# Mutating a nanobody against ribosomal protein eL30

The target is eL30, a protein of the large ribosomal subunit, from a Hadesarchaea archaeon. Its site combines a largely nonpolar loop, an adjacent strand and polar helical surfaces. The binder is a 119-residue nanobody.

Target sequence: MDMEKELARAMQTGKVVLGTDRSLKAVKRGEAKLVILASNCPEDVADDFKHYSKISELKVIHLDKNSRELGIICGVPFTVNVLAVIDPGDSAILSAVGSG

Starting binder: QVQLQESGGGLVQAGGSLRLSCAASGSTSAISIIGWYRQAPGKLRELVAAIDSGGGTTYADSVKGRFTISRDNAKNTVYLQMNSLKAEDTAVYYCNAYVLSRDGYDEYWGQGTQVTVSS

Numbering is sequential along each chain and follows no antibody scheme. All structures and binding changes come from a computational model, and none is measured.

Initially, binder I33, L47, A50, Y98 and L100 gather around target loop residues P77 and F78. Binder Y105 and D106, in CDR3, reach target R22, while framework residues contact target A8, Q12 and G75.

## Round 1: Y98R and R102K

Y98R with R102K sends predicted binding sharply downward, and the starting design remains the running best. Binder Y98 rests on target P77 and F78, whereas R102 only grazes target D21. The variant has no reliable pose, possibly because arginine brings a charge onto a nonpolar patch.

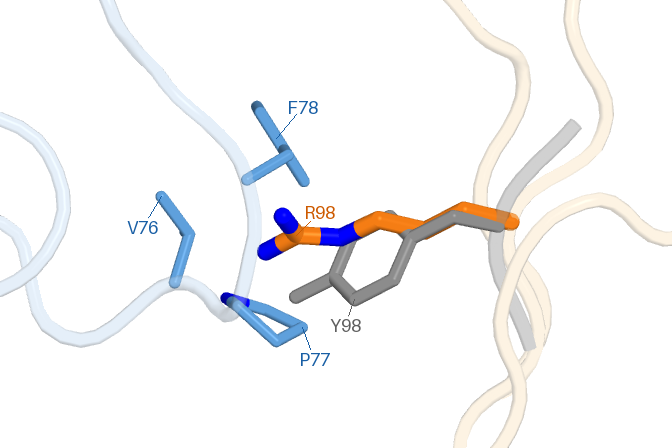
Y98R is overlaid on the earlier pose beside target V76, P77 and F78, with the old side chain gray, the new one orange and target residues blue. Here and below, any dashes link polar atoms that lie close in one sampled model; the text counts only contacts that most of the models share.

## Round 2: I33K and D106T

Together, I33K and D106T are a major setback for predicted binding. Lysine puts a charge where binder I33, in CDR1, meets target P77 and F78, and threonine cannot keep the salt bridge from D106 to target R22. Either could explain why the model cannot place the variant confidently.

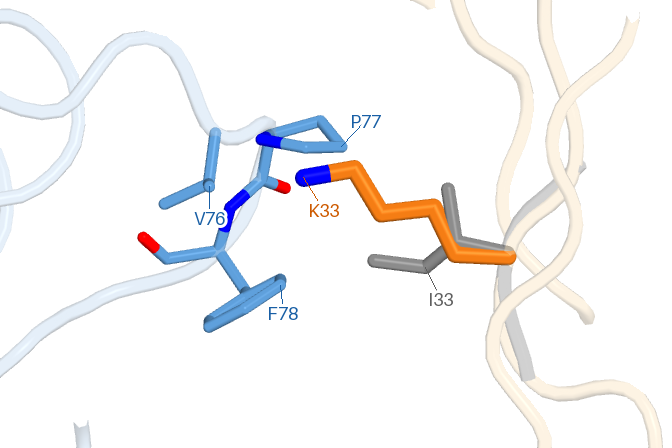
I33K is overlaid on the earlier pose near target V76, P77 and F78.

## Round 3: Y98R and D103G

If Y98R and D103G are made, the binder is expected to bind far worse. Glycine removes a negative charge near target D21, also negative, but any relief is insufficient. No dependable pose emerges, and the recurrence casts suspicion on binder R98 without isolating it.

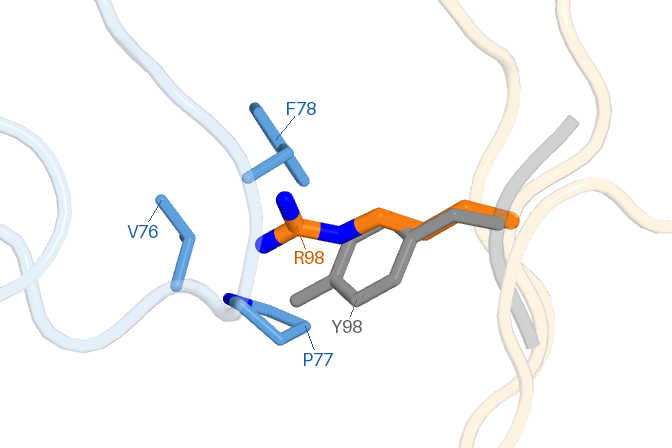
Y98R is superimposed on the earlier pose with target V76, P77 and F78.

## Round 4: D103W and Y105W

Against the running best, D103W and Y105W greatly lower predicted affinity. Binder Y105 lies against target L18 and F78, and its backbone hydrogen-bonds to target R22. Two bulky indoles may overcrowd this part of CDR3, although the pose is too uncertain to tell.

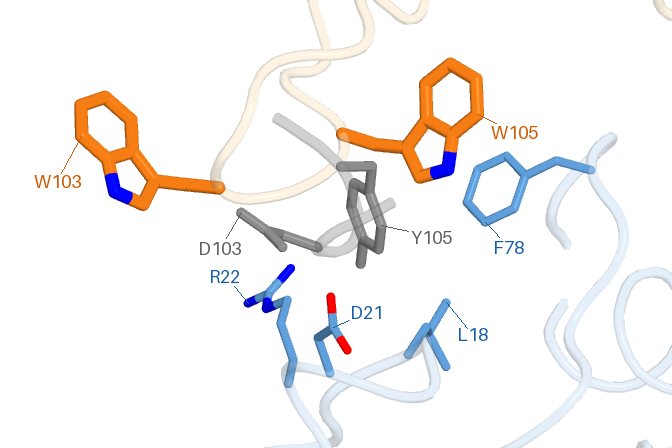
Y105W and D103W appear with target L18, D21, R22 and F78.

## Round 5: L100V and Y105F

Carrying L100V and Y105F, the binder is severely impaired in predicted binding. Valine shortens a side chain touching target F78, and phenylalanine removes the hydroxyl of binder Y105. Both are conservative substitutions, yet no credible pose remains to show which matters.

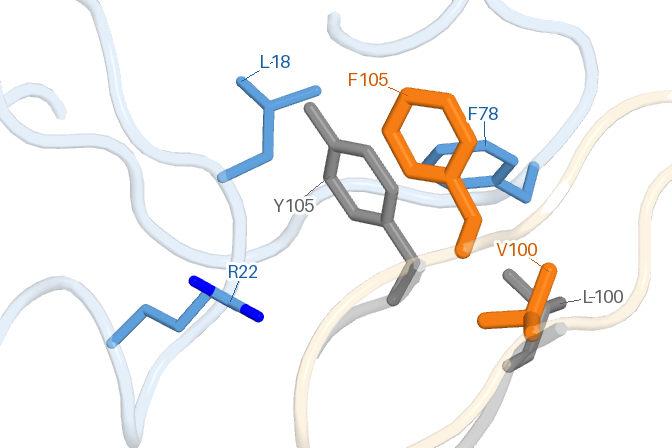
Y105F and L100V appear with target L18, R22 and F78.

## Round 6: Y105P

Y105P improves predicted affinity and is carried forward. Like tyrosine, proline contacts target L18 and F78 and keeps the backbone hydrogen bond to target R22. Binder L44 additionally reaches target R9. With the local contacts unchanged, a plausible explanation is that proline's ring restrains CDR3 in a suitable shape.

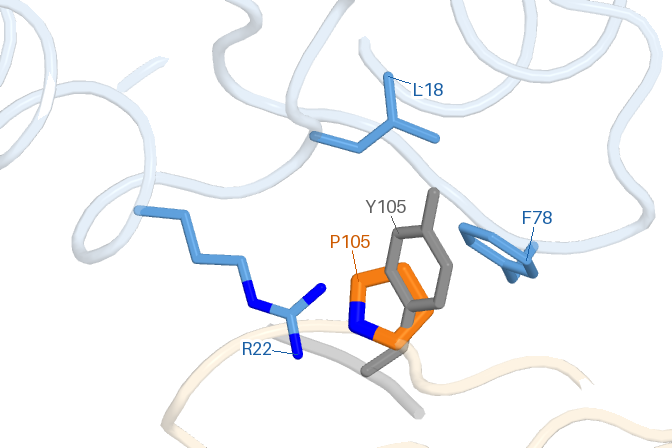
Y105P is shown with target L18, R22 and F78.

## Round 7: Y98F and D103G

Predicted binding moves downward with Y98F and D103G, and neither is kept. Binder F98 still covers target P77 and F78, and G103 retains the backbone hydrogen bond to target R22 that D103 now makes. The like-charge pairing with target D21 disappears, but binder L44 loses target A8 and R9. Glycine may loosen the loop, though the two effects cannot be separated.

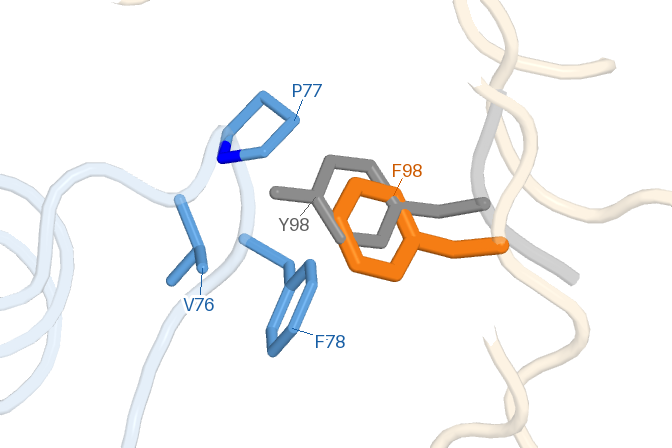
Y98F is shown with target V76, P77 and F78.

## Round 8: Y98I and R102H

Introducing Y98I and R102H is a large setback for modelled binding. Isoleucine still touches target P77 and F78, but with a smaller, nonaromatic surface. Binder R102 forms a salt bridge with target D21 in the running best, which the shorter, mostly neutral histidine reduces to a glancing contact. Both changes may contribute.

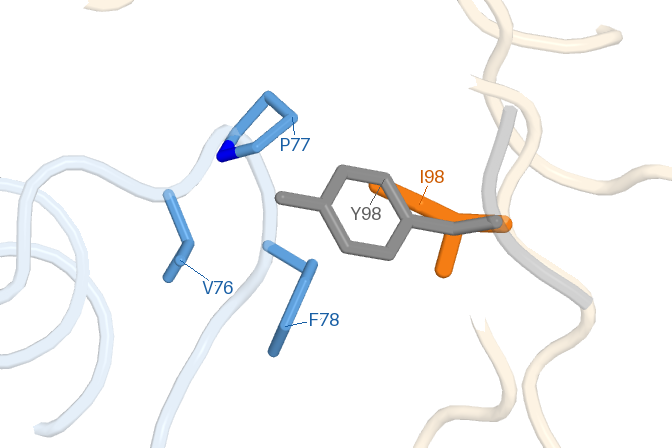
Y98I is drawn beside target V76, P77 and F78.

## Round 9: Y98W and S101Q

With Y98W and S101Q, the binder is predicted to bind better, and both mutations join the running best. The broader indole keeps target P77 and F78 and extends to V76. Binder Q101 brushes target R22, where serine had no steady contact. Binder G104 gains a backbone hydrogen bond to R22, and D103 no longer sits close to target D21. Wider nonpolar coverage is a plausible cause, but tryptophan is not tested alone.

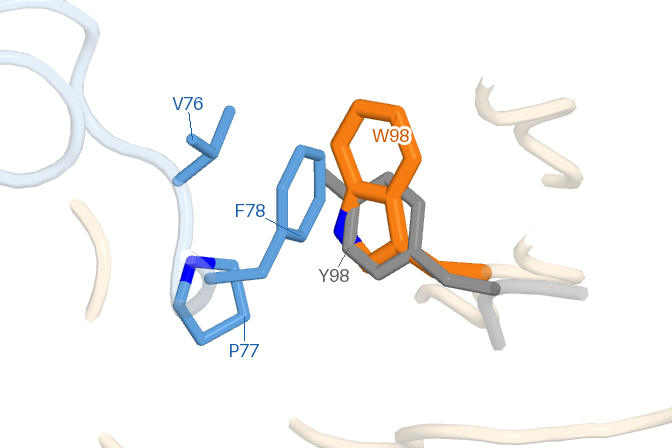
Y98W is drawn beside target V76, P77 and F78.

## Round 10: I33V and D106P

Relative to the new running best, I33V and D106P lower predicted affinity steeply, leaving no trustworthy pose. Valine trims the binder's contact surface for target P77 and F78. Proline removes the charge that pairs with target R22 and may distort the backbone next to binder P105.

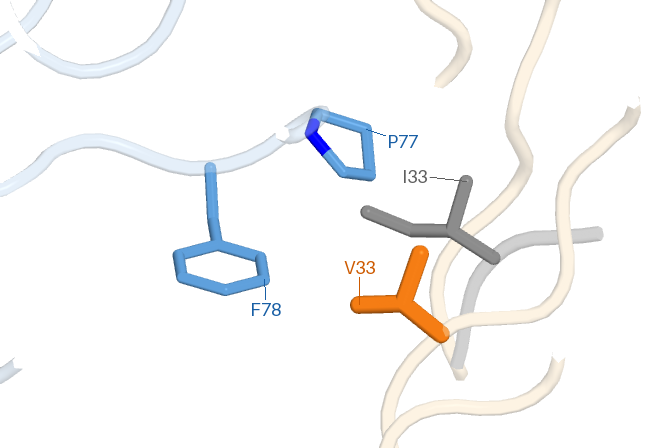
I33V appears with target P77 and F78.

## Round 11: I33Q and A50V

A binder carrying I33Q and A50V is heavily impaired in computed binding, and its placement is uncertain. Glutamine brings a polar amide to target P77 and F78. Valine enlarges binder A50, a CDR2 residue already touching P77, where there may be little spare room.

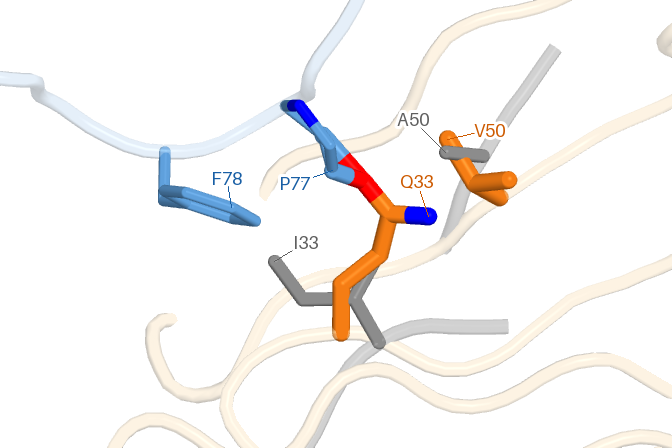
I33Q and A50V appear with target P77 and F78.

## Round 12: S32D and L100F

S32D with L100F improves predicted affinity, and the pair is retained. Binder position 32, in CDR1, makes no steady target contact before or after. Binder F100 meets target F78 as leucine did, perhaps with a better ring-to-ring fit. Binder D103 loses its backbone hydrogen bond to target R22 but gains a salt bridge with target K25. Neither mutation can be credited alone.

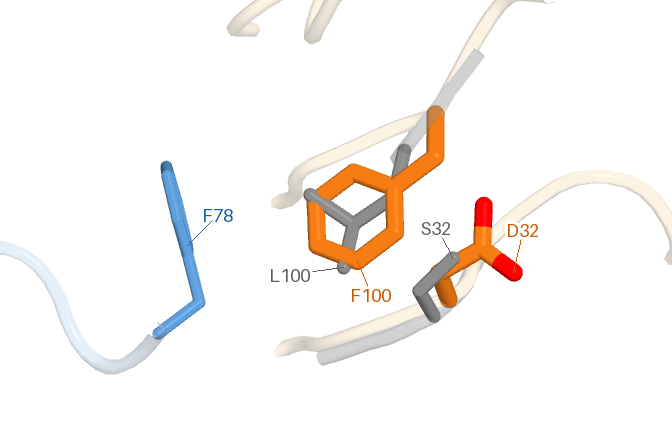
L100F and S32D are shown with target F78.

## Round 13: G104Y and P105Y

G104Y and P105Y push predicted binding far downward. Binder Y104 leans on target R22, but both positions lose their backbone hydrogen bonds to it, and Y105 keeps target F78 while losing L18. Binder F100 leaves F78, and D103 trades its salt bridge with R22 for proximity to the like-charged target D21. These shifts suggest that the glycine-proline pair shapes the surrounding loop.

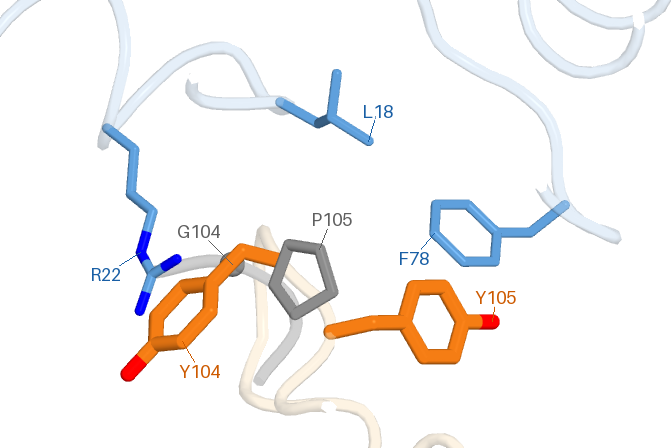
P105Y and G104Y are shown with target L18, R22 and F78.

## Round 14: I33D

On its own, I33D is a severe setback for predicted binding, and the model finds no convincing pose. Aspartate replaces the binder's hydrocarbon contact with target P77 and F78 with a carboxylate, which is probably costly to bury against these nonpolar rings.

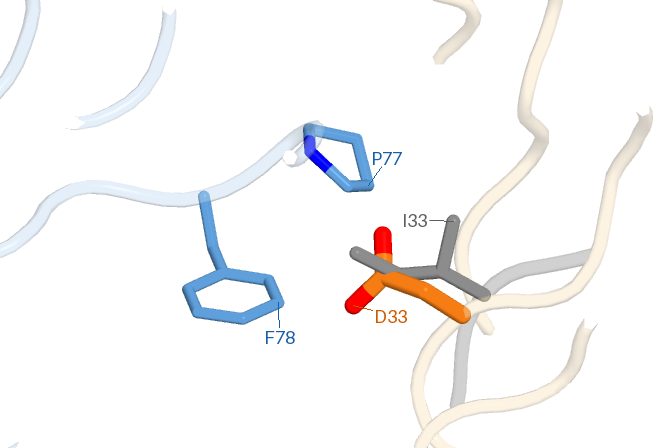
I33D is drawn beside target P77 and F78.

## Round 15: F100S and G104F

If F100S and G104F are introduced, binding is expected to be much worse. Serine removes the ring that meets target F78, while phenylalanine adds bulk where the binder's backbone hydrogen-bonds to target R22. The pose is unresolved, so either or both may be responsible.

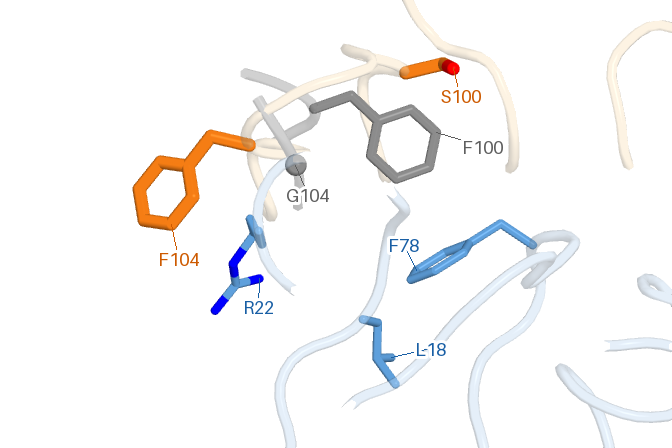
G104F and F100S appear with target L18, R22 and F78.

## Round 16: P105F

Compared with the running best, P105F substantially lowers predicted affinity. Phenylalanine preserves the contacts with target L18 and F78 and the backbone hydrogen bond to R22. Its neighbors fare worse: binder D103 loses its packing and salt bridge with R22, and G104 loses its hydrogen bond. This supports the inference that proline organizes the loop.

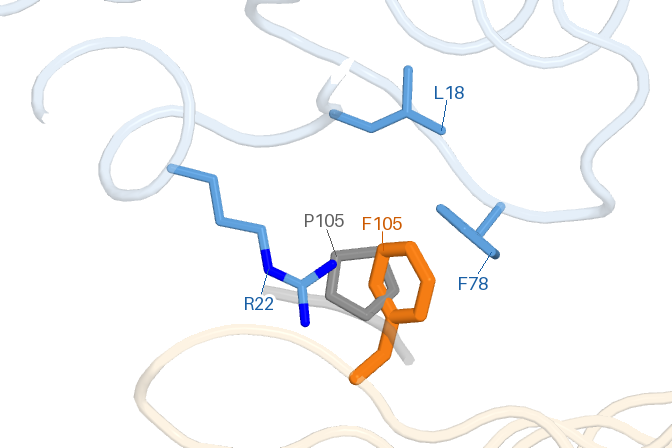
P105F is shown with target L18, R22 and F78.

## Round 17: I33L and G104V

Bearing I33L and G104V, the binder is greatly impaired in predicted binding and has no well-defined pose. Leucine stays nonpolar but presents a different shape to target P77 and F78. Branched valine may disfavor the backbone conformation that lets binder G104 bond to target R22.

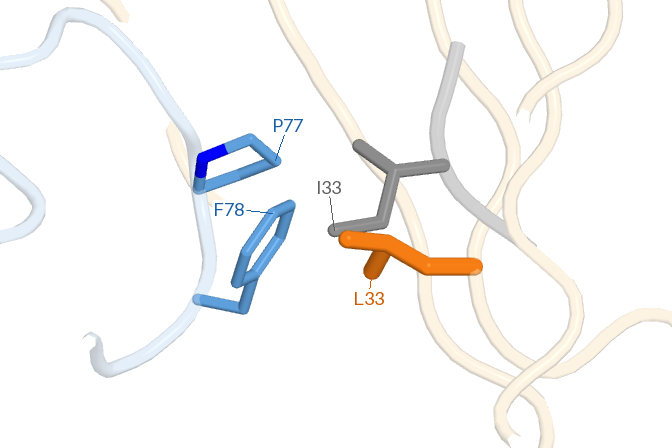
I33L is shown with target P77 and F78.

## The resulting design

The overall best is the round 12 design, carrying S32D, Y98W, L100F, S101Q and Y105P. It is predicted to bind far better than the start, with a confidently modelled interface.

Final binder: QVQLQESGGGLVQAGGSLRLSCAASGSTSAIDIIGWYRQAPGKLRELVAAIDSGGGTTYADSVKGRFTISRDNAKNTVYLQMNSLKAEDTAVYYCNAWVFQRDGPDEYWGQGTQVTVSS

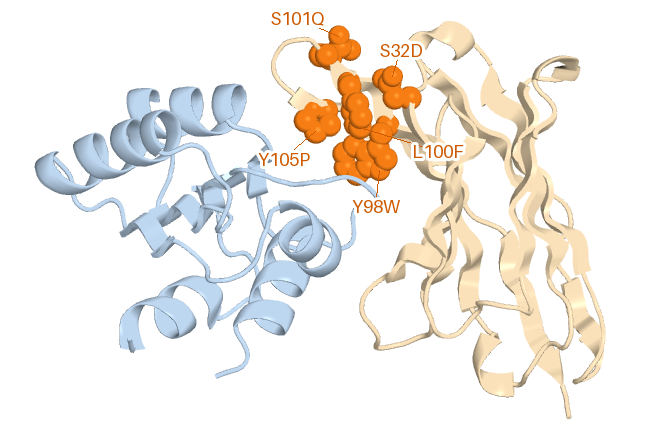
The whole final complex shows the target in pale blue and the binder in pale orange, with side chains that differ from the start as orange spheres.

## What the predictions favor

At target V76, P77 and F78, the predictions favor close nonpolar cover from binder I33, L47, A50, W98 and F100. The large aromatics at 98 and 100 each arrive with a second mutation, so their individual value is inferred. Every variant replacing I33 fares far worse, although only aspartate is tested alone.

At target R22, they favor backbone hydrogen bonds from binder G104 and P105, flanked by acidic D103 and D106. Both aspartates pair with R22, and D103 also reaches target K25. Proline at 105, which touches target L18 and F78, is the best-supported choice, outperforming tyrosine and phenylalanine in single substitutions.

The framework contacts are never mutated: binder Y37 hydrogen-bonds to the backbone of target G75, the R45 backbone bonds to target Q12, and L44 rests on target A8, R9 and Q12.

The predictions argue against charged or polar side chains facing target P77 and F78, smaller residues at binder 98 and 100, added bulk at 104 and 105, and removal of the acids beside target R22.